The target is an ABC transporter ATP-binding/permease protein from Planctomycetaceae, possibly just one domain of it.

Target sequence: MKIHLISDHPDLPDIEVSVDELPVVLGRSNGCDLRILDPMLSRQQCELTFHNNAVRVRDLESTNGTIVNSAQVNEAPLYPGDIITIGMANYVVSYYDDERQEDFEESYFSENSI

Starting nanobody, numbered sequentially along the chain: QVQLQESGGGLVQPGGSLRLSCAASGSISRIVVMGWYRQTPGNQRELVATIFSTGNIYYADSLKGRFTISRENAENTVYLQMNSLKPEDTAIYYCKYLIIDRRGRLYEYWGQGTQVTVSS

Here is the predicted structure of the unmutated complex.
Amino acid sequence: MKIHLISDHPDLPDIEVSVDELPVVLGRSNGCDLRILDPMLSRQQCELTFHNNAVRVRDLESTNGTIVNSAQVNEAPLYPGDIITIGMANYVVSYYDDERQEDFEESYFSENSI
Amino acid sequence: QVQLQESGGGLVQPGGSLRLSCAASGSISRIVVMGWYRQTPGNQRELVATIFSTGNIYYADSLKGRFTISRENAENTVYLQMNSLKPEDTAIYYCKYLIIDRRGRLYEYWGQGTQVTVSS
Repeated sequence: MKIHLISDHPDLPDIEVSVDELPVVLGRSNGCDLRILDPMLSRQQCELTFHNNAVRVRDLESTNGTIVNSAQVNEAPLYPGDIITIGMANYVVSYYDDERQEDFEESYFSENSI
Repeated sequence: QVQLQESGGGLVQPGGSLRLSCAASGSISRIVVMGWYRQTPGNQRELVATIFSTGNIYYADSLKGRFTISRENAENTVYLQMNSLKPEDTAIYYCKYLIIDRRGRLYEYWGQGTQVTVSS
């Protein structure tokens, strides 16, 4: 399973991470697991983890904060359709299988997708 | 299953206007992106415009502000207003939706396309 963060900013790419590769650190620094070239992003912005059957975001004392659904958070679960704001972009949370199959696949997070 | 239906295409003279619509039906959970693409024979589909669930809109640079994308909040419908049409706008126009299903999975859906022909 992969988490897919869909960027709404034309100059910033989507972010895609396998849940098996978590935890990962997102930030502007080249020392991060996922480097994002966003001048408004902290060098170490946030961490994605898998805990309590959810992908979670944890802010790493970022300058501008990590925002989930219009609320600044220290840590929050990421459900499908949630919006994360970091740096100068909004990202819409989605999930899919690593198998890159067609448009339909059964599996995870179904009870948590309201 | 989600099905997309485009309408509003047709034949128009240079300088004219058309409004395309695309309605989504079926088991629709959460729409993330709605967009328009166009295709001429022998070429790949090219982006025209997208509107995100965040409210953000993106237009391809080649349109020079002649086209406007909009959505109808309650009806799962996206529109493309095309003004000052030129012969080079002749193409099949497709709508595309990205939808998150009840399980949190992202799916891409395409309409069948609607022909726009601009000729004198």

All structures and binding effects described here are computed predictions, not measurements.

Problem: In round 1, what happens when the starting nanobody receives Phe52Leu in CDR2, with Arg102Tyr, Arg105Lys and Tyr109Ser in CDR3?

Solution: The variant is predicted to bind more weakly. Neither design can be placed confidently on the target, so no contacts explain the result. The starting design remains the running best.

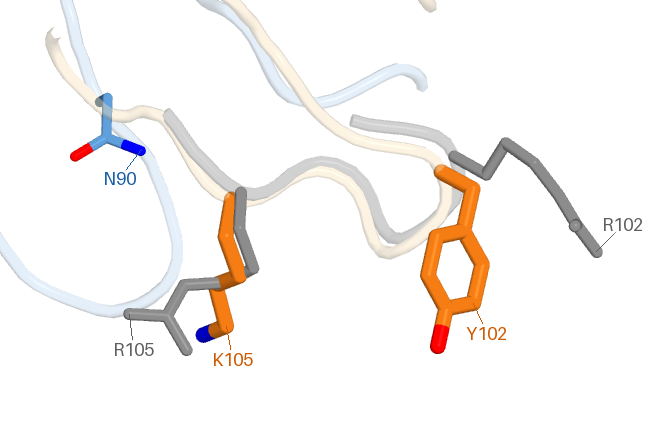
Arg105Lys and Arg102Tyr are shown with target Asn90, the old binder overlaid on the new pose, with old side chains gray, new ones orange and target residues blue. Only one of the repeated predictions is pictured each time, with dashes for its possible hydrogen bonds; some don't hold up in repeat predictions, and the text doesn't count them.

Problem: What does Arg102Ser, in CDR3, do on its own in round 2?

Solution: Predicted binding is about the same. A long, positive side chain becomes small and neutral, but the placement stays uncertain and the mutation is set aside.

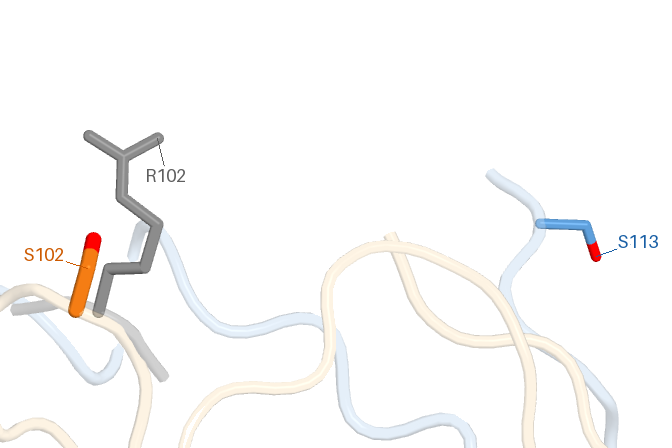
Arg102Ser is shown with target Ser113.

Problem: How does round 3 fare with Ile100Met, Gly104Pro, Arg105His and Tyr107Phe, all in CDR3?

Solution: Weaker binding is predicted, and the starting design stays. Proline restricts a backbone that glycine leaves flexible, but without a reliable pose the loss cannot be explained.

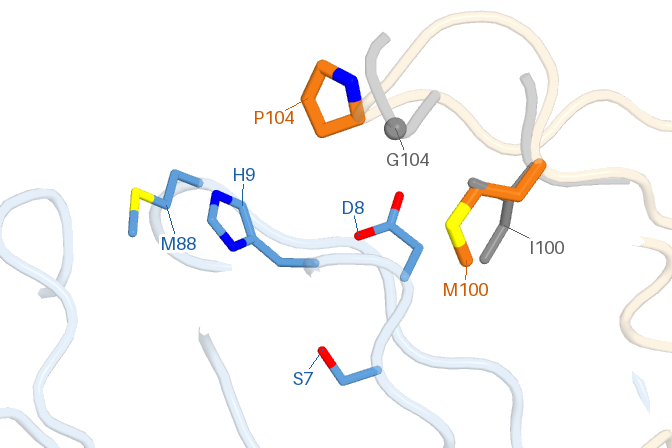
Ile100Met and Gly104Pro are shown with target Ser7, Asp8, His9 and Met88, the old binder overlaid on the new pose.

Problem: Round 4 enlarges an aromatic side chain in CDR2 with Phe52Trp. What follows?

Solution: The nanobody is predicted to bind more tightly, and this variant becomes the running best. A credible pose emerges, with Trp52 lying against target Ile6, Ser7 and Asp8. The broader indole ring probably covers this stretch, where a strand runs into a loop, better than phenylalanine can.

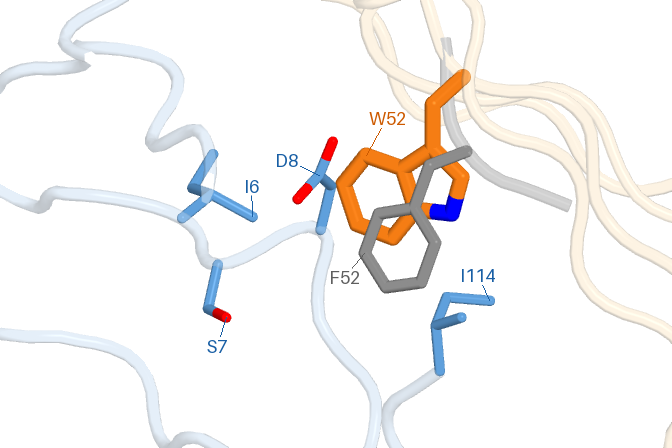
Phe52Trp is shown with target Ile6, Ser7, Asp8 and Ile114.

Problem: What is the effect of Thr50His, also in CDR2, in round 5?

Solution: The prediction hardly changes. Neither residue makes a lasting contact with the target, although the pose shifts and binder Asn56 no longer rests on target Asp8. The running best keeps Thr50.

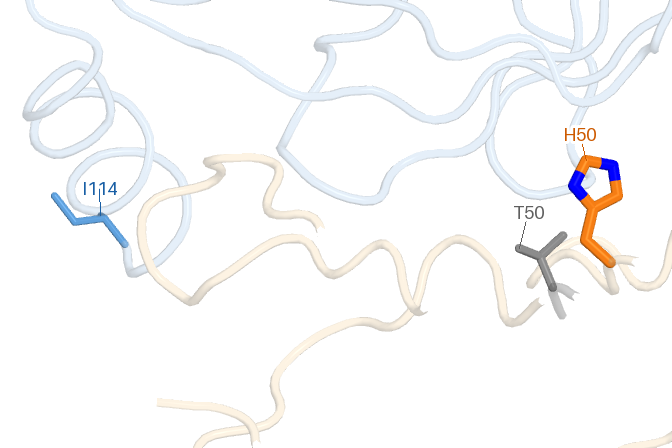
Thr50His is shown with target Ile114.

Problem: Round 6 combines Trp52Arg and Ser53Trp in CDR2 with Arg103Tyr and Arg105Asp in CDR3. How does binding respond?

Solution: It is predicted to be much weaker, so the set is dropped. Binder Trp52 had covered target Ile6, Ser7 and Asp8, while Ser53 grazed target Ile83 and Val92, Arg105 grazed target Tyr95, and Arg103 had no regular partner. The variant has no dependable pose. Losing the indole is a plausible cause, though these mutations cannot be separated.

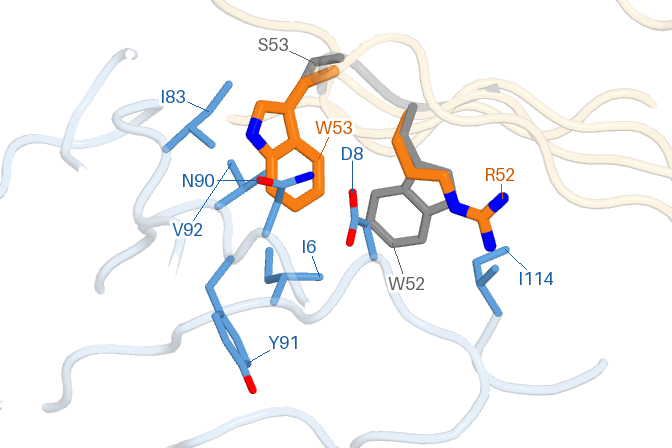
Trp52Arg and Ser53Trp are shown with target Ile6, Asp8, Ile83 and Val92, the variant overlaid on the earlier pose.

Problem: In round 7, what comes of Thr54Val, which replaces a CDR2 hydroxyl with a methyl group?

Solution: The variant is predicted to bind far more weakly, and Thr54 stays. The threonine hydrogen-bonds to target Asp8 and fits against that residue, Ile83 and Asn90. With valine, the pose becomes uncertain. Since the two side chains are nearly the same size, the hydroxyl and its bond to the carboxylate are probably what matter.

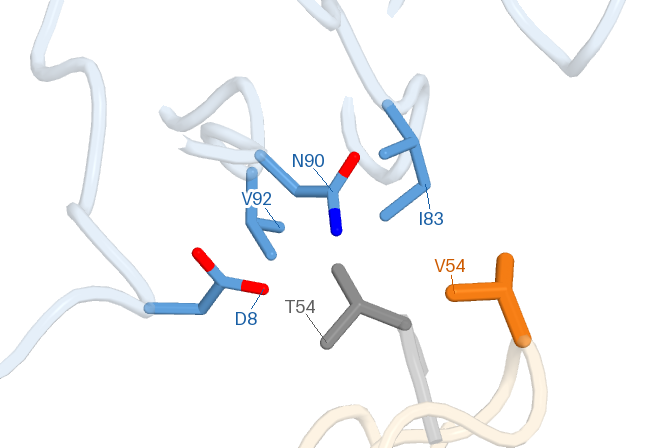
Thr54Val is shown with target Asp8, Ile83, Asn90 and Val92.

Problem: What does Tyr58Lys, at the end of CDR2, bring in round 8?

Solution: It brings weaker predicted binding and is not kept. Binder Tyr58 rests on target Pro10, whereas lysine only brushes it in a shifted pose. A flat aromatic face likely suits the proline ring better than a flexible, charged chain does.

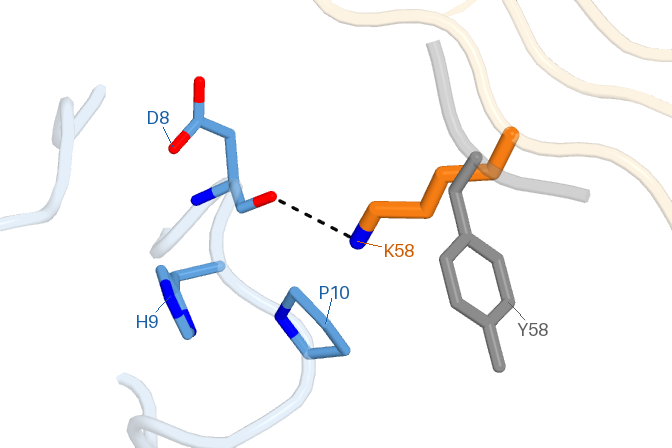
Tyr58Lys is shown with target Asp8, His9 and Pro10.

Problem: How does Val32Lys, in CDR1, affect the nanobody in round 9?

Solution: Predicted binding weakens sharply, so Val32 is retained. It sits against target Val92 in a nonpolar contact, and the lysine variant cannot be placed with confidence. Lysine is probably too long for this spot, and its charge costly to bury.

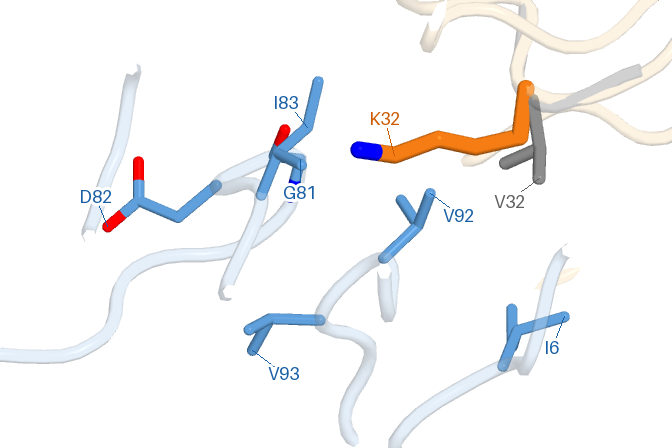
Val32Lys is shown with target Ile6, Ile83 and Val92, the variant overlaid on the earlier pose.

Problem: Round 10 joins Thr54Arg and Tyr58Arg in CDR2 to Gly104Glu and Leu106Phe in CDR3. What results?

Solution: Much weaker binding is predicted, and the running best stands. Binder Thr54 had bonded to target Asp8, Tyr58 met target Pro10, Gly104 formed a backbone-to-backbone hydrogen bond with target Tyr95, and Leu106 touched target Ile6. No reliable pose survives. Rounds 7 and 8 make the CDR2 mutations suspects, without clearing the others.

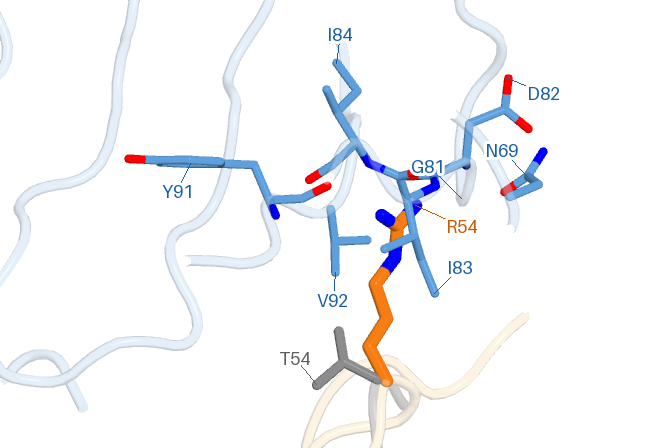
Thr54Arg is shown with target Asn69, Ile83 and Val92, the variant overlaid on the earlier pose.

Problem: What happens in round 11, when Ser29Phe places an aromatic ring in CDR1?

Solution: This nanobody is predicted to bind more tightly and takes over as the running best. Binder Ser29 had no consistent contact, and Phe29 only skims target Pro80. However, the pose shifts and binder Val32 gains contact with target Ile6, so the benefit may come more from repositioning than from the ring's own contact.

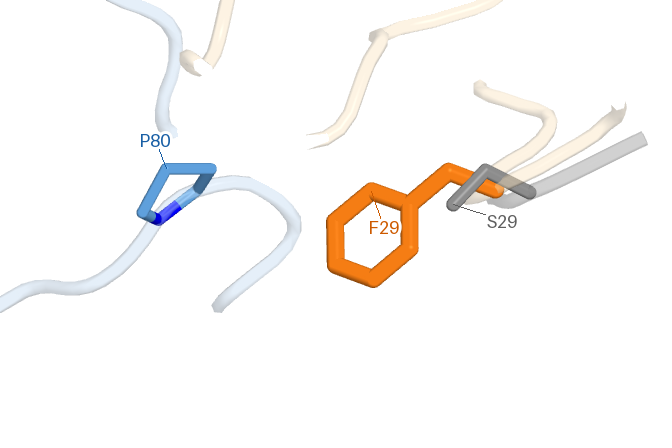
Ser29Phe is shown with target Pro80.

Problem: How does round 12 turn out, with Arg30Pro in CDR1, Tyr58Glu in CDR2, and Arg105Lys and Leu106Gly in CDR3?

Solution: The combination is predicted to bind far more weakly and is discarded. In the running best, Arg30 lightly touches target Pro80 and Gly81, while Tyr58 lies on target Asp8 and Pro10 and hydrogen-bonds to the Asp8 backbone. Binder Arg105 forms a salt bridge with target Asp97, and Leu106 nestles against target Ile6 and Phe104. The variant has no trustworthy pose. Removing the leucine side chain and putting glutamate near an aspartate could both contribute.

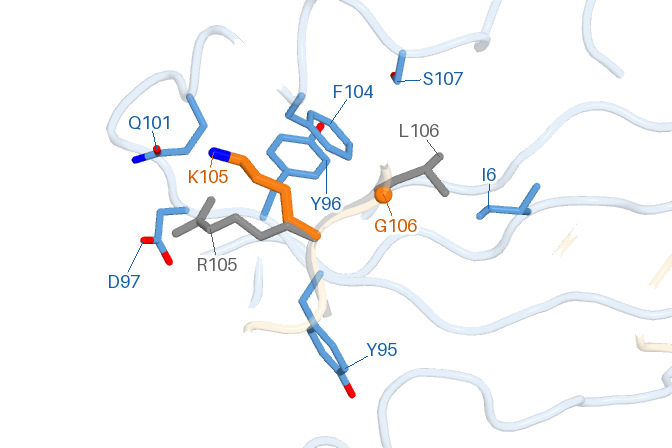
Arg105Lys and Leu106Gly are shown with target Ile6, Asp97, Gln101 and Phe104, the variant overlaid on the earlier pose.

Problem: In round 13, what is the result of Tyr58Phe in CDR2 with Lys96Phe, Gly104Arg and Arg105Tyr in CDR3?

Solution: The design is predicted to bind more weakly, and none of these is kept. Binder Phe58 still meets target Asp8 and Pro10 but lacks tyrosine's hydrogen bond. Binder Arg104 reaches target Pro80, while glycine's backbone bond to target Tyr95 is gone. Binder Tyr105 merely grazes target Tyr95, giving up the salt bridge to Asp97, and binder position 96 has no steady contact either way.

As the pose shifts, binder Val32 leaves target Ile6, and Ile100 moves from target Ser94 to Pro80. The lost polar bonds may explain the decline, but no single mutation can be blamed.

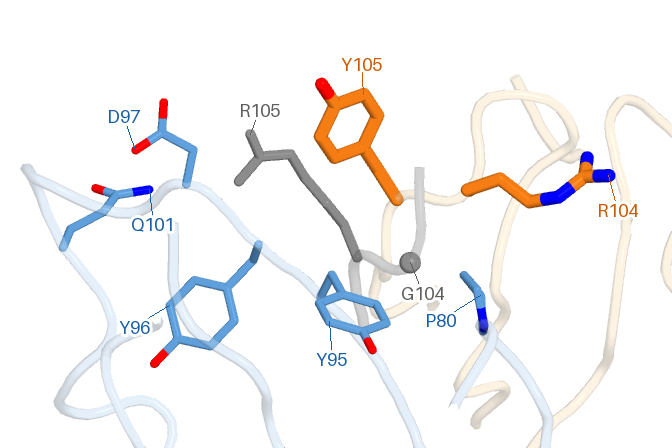
Arg105Tyr and Gly104Arg are shown with target Pro80, Tyr95, Asp97 and Gln101.

Problem: Round 14 pairs Trp52Val in CDR2 with Ile100Ala, Arg105Ser and Leu106Tyr in CDR3. Where does that leave binding?

Solution: It is predicted to be far weaker, leaving the running best unchanged. The mutations shrink the binder side chains facing target Ile6 to Asp8, Ser94 and Asp97, and put a larger one against target Ile6 and Phe104. The pose becomes unreliable, perhaps because so much contact surface is removed at once.

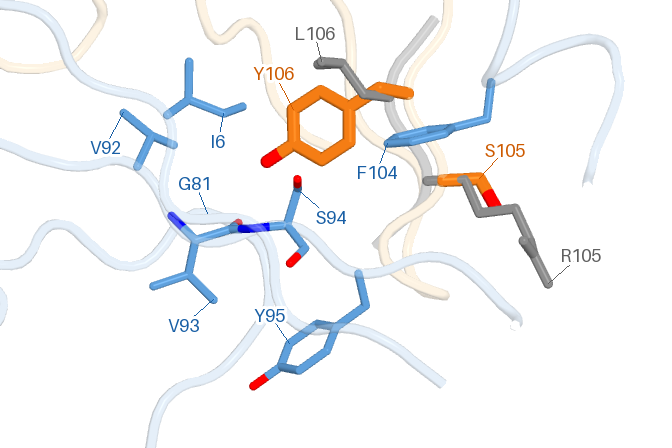
Leu106Tyr and Arg105Ser are shown with target Ile6, Ser94, Tyr95 and Phe104, the variant overlaid on the earlier pose.

Problem: What do Arg30Ile in CDR1 and Leu98Phe, Arg103Phe and Glu108Pro in CDR3 do together in round 15?

Solution: Tighter binding is predicted, and all four enter the running best. Binder Ile30 settles on target Gly81, which arginine only brushed. Binder Phe98 reaches target Glu106 and Tyr108, where leucine had no stable contact. Binder Pro108 meets target Glu106, whereas the glutamate it replaces lay on target Tyr108. Binder Phe103 gives up arginine's faint touch on target Pro80.

In the shifted pose, binder Trp52 adds contacts with target Tyr108 and Phe109, and framework Leu47 also meets Phe109. Engaging this aromatic target loop probably helps, though the credit belongs to the whole set.

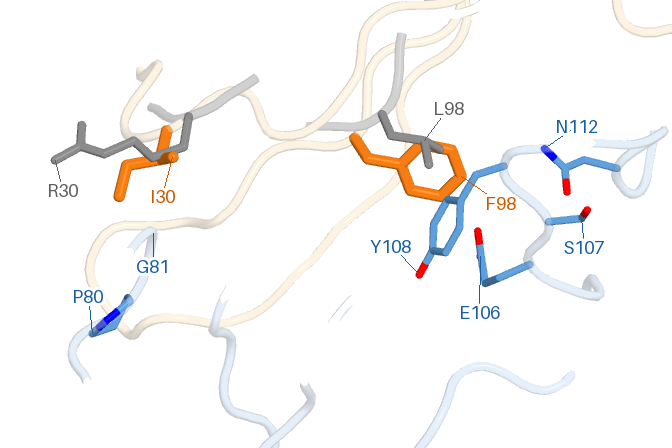
Leu98Phe and Arg30Ile are shown with target Pro80, Gly81, Glu106 and Tyr108.

Problem: Round 16 adds a hydroxyl in CDR3 through Phe103Tyr. What is its effect?

Solution: Predicted binding stays roughly level. Neither ring holds a contact with the target, which likely explains the indifference. Phe103 remains.

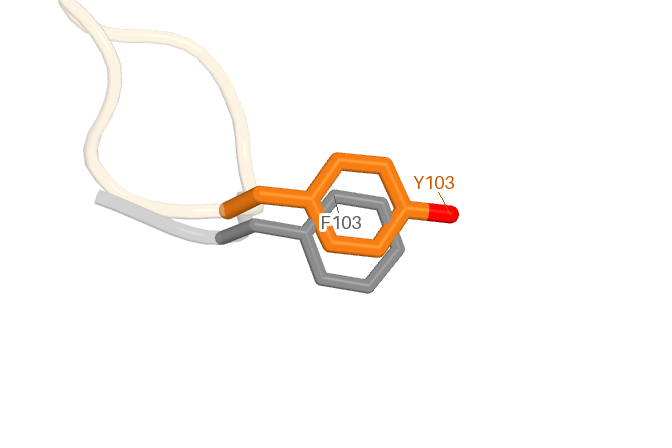
Phe103Tyr is shown with no target residue close enough to draw.

Problem: In round 17, what follows from Phe29Ser and Ile30Arg in CDR1, Trp52Phe in CDR2 and Phe103Ser in CDR3?

Solution: The variant is predicted to bind much more weakly and is not carried forward. Binder Phe52 keeps target Asp8, Tyr108 and Phe109 but loses Ile6 and Ser7. Binder Arg30 still contacts target Gly81 and adds a hydrogen bond to its backbone, while positions 29 and 103 have no lasting contacts before or after. Elsewhere, binder Val32, Phe98 and Leu106 lose target Ile6, Glu106 and Tyr108, respectively. The result fits the undoing of rounds 4 and 11, although the other mutations may share in it.

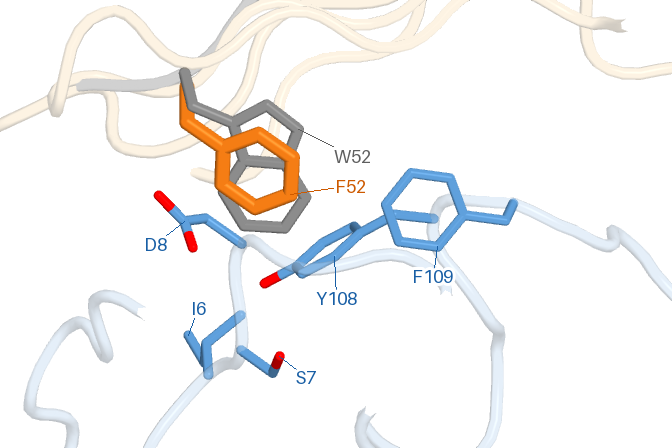
Trp52Phe is shown with target Ile6, Ser7, Asp8, Tyr108 and Phe109.

Problem: What does Lys96Tyr, at the base of CDR3, do in round 18?

Solution: Far weaker binding is predicted, so Lys96 stays. The lysine only just touches target Glu106, and tyrosine finds no steady partner. Binder Val32, Leu47 and Trp52 also lose target Ile6, Phe109 and Tyr108, respectively. The small local contact does not explain so large a drop. An aromatic ring here, also present in round 13, may disturb the binder's loops or remove a useful charge.

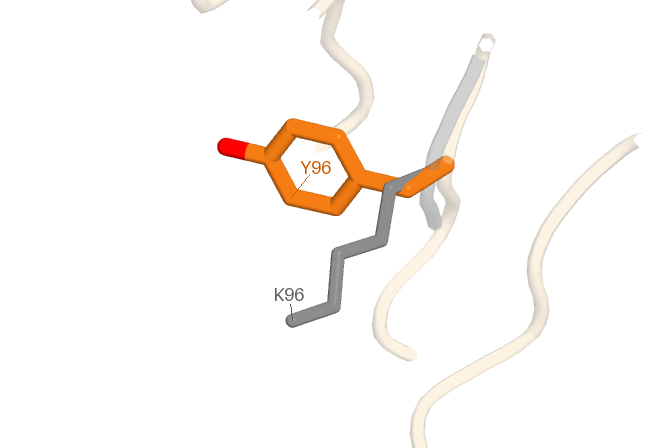
Lys96Tyr is shown with the old binder overlaid on the new pose and no target residue close enough to draw.

The best design overall comes from round 15 and carries Ser29Phe, Arg30Ile, Phe52Trp, Leu98Phe, Arg103Phe and Glu108Pro. It is predicted to bind far more tightly than the start, with a confidently modelled interface.

Final sequence: QVQLQESGGGLVQPGGSLRLSCAASGSIFIIVVMGWYRQTPGNQRELVATIWSTGNIYYADSLKGRFTISRENAENTVYLQMNSLKPEDTAIYYCKYFIIDRFGRLYPYWGQGTQVTVSS

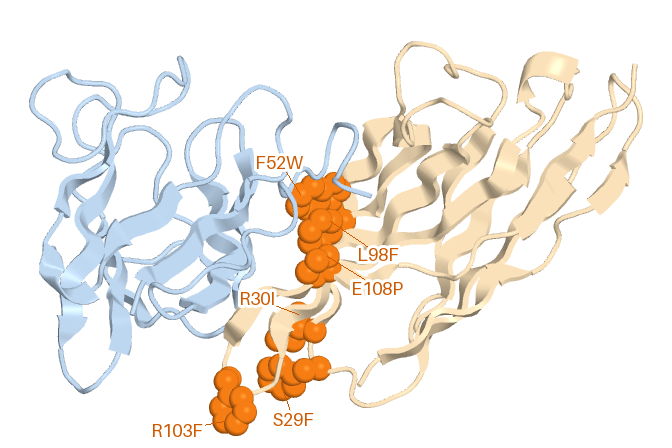
The final complex shows the target in pale blue and the binder in pale orange, with side chains that differ from the start as orange spheres.

The predictions favor a binder that covers target Ile6 to Pro10, the strand surface around Ile83 and Val92, and the loop bearing Tyr108 and Phe109. Single mutations support a broad tryptophan at binder position 52, a threonine hydroxyl at 54 for target Asp8, a compact nonpolar residue at 32 and an aromatic ring at 58 for target Pro10. They also favor Phe29 and Lys96, probably for indirect reasons.

Less certainly, the models favor binder Asn56 bonding to target Asp8, Gly104 pairing with the backbone of target Tyr95, and nonpolar contacts from Ile30, Leu47, Phe98, Ile100, Leu106 and Pro108. They argue against lysine at binder position 32 or 58, removing the hydroxyl at 54, shrinking Trp52, and placing an aromatic ring at 96.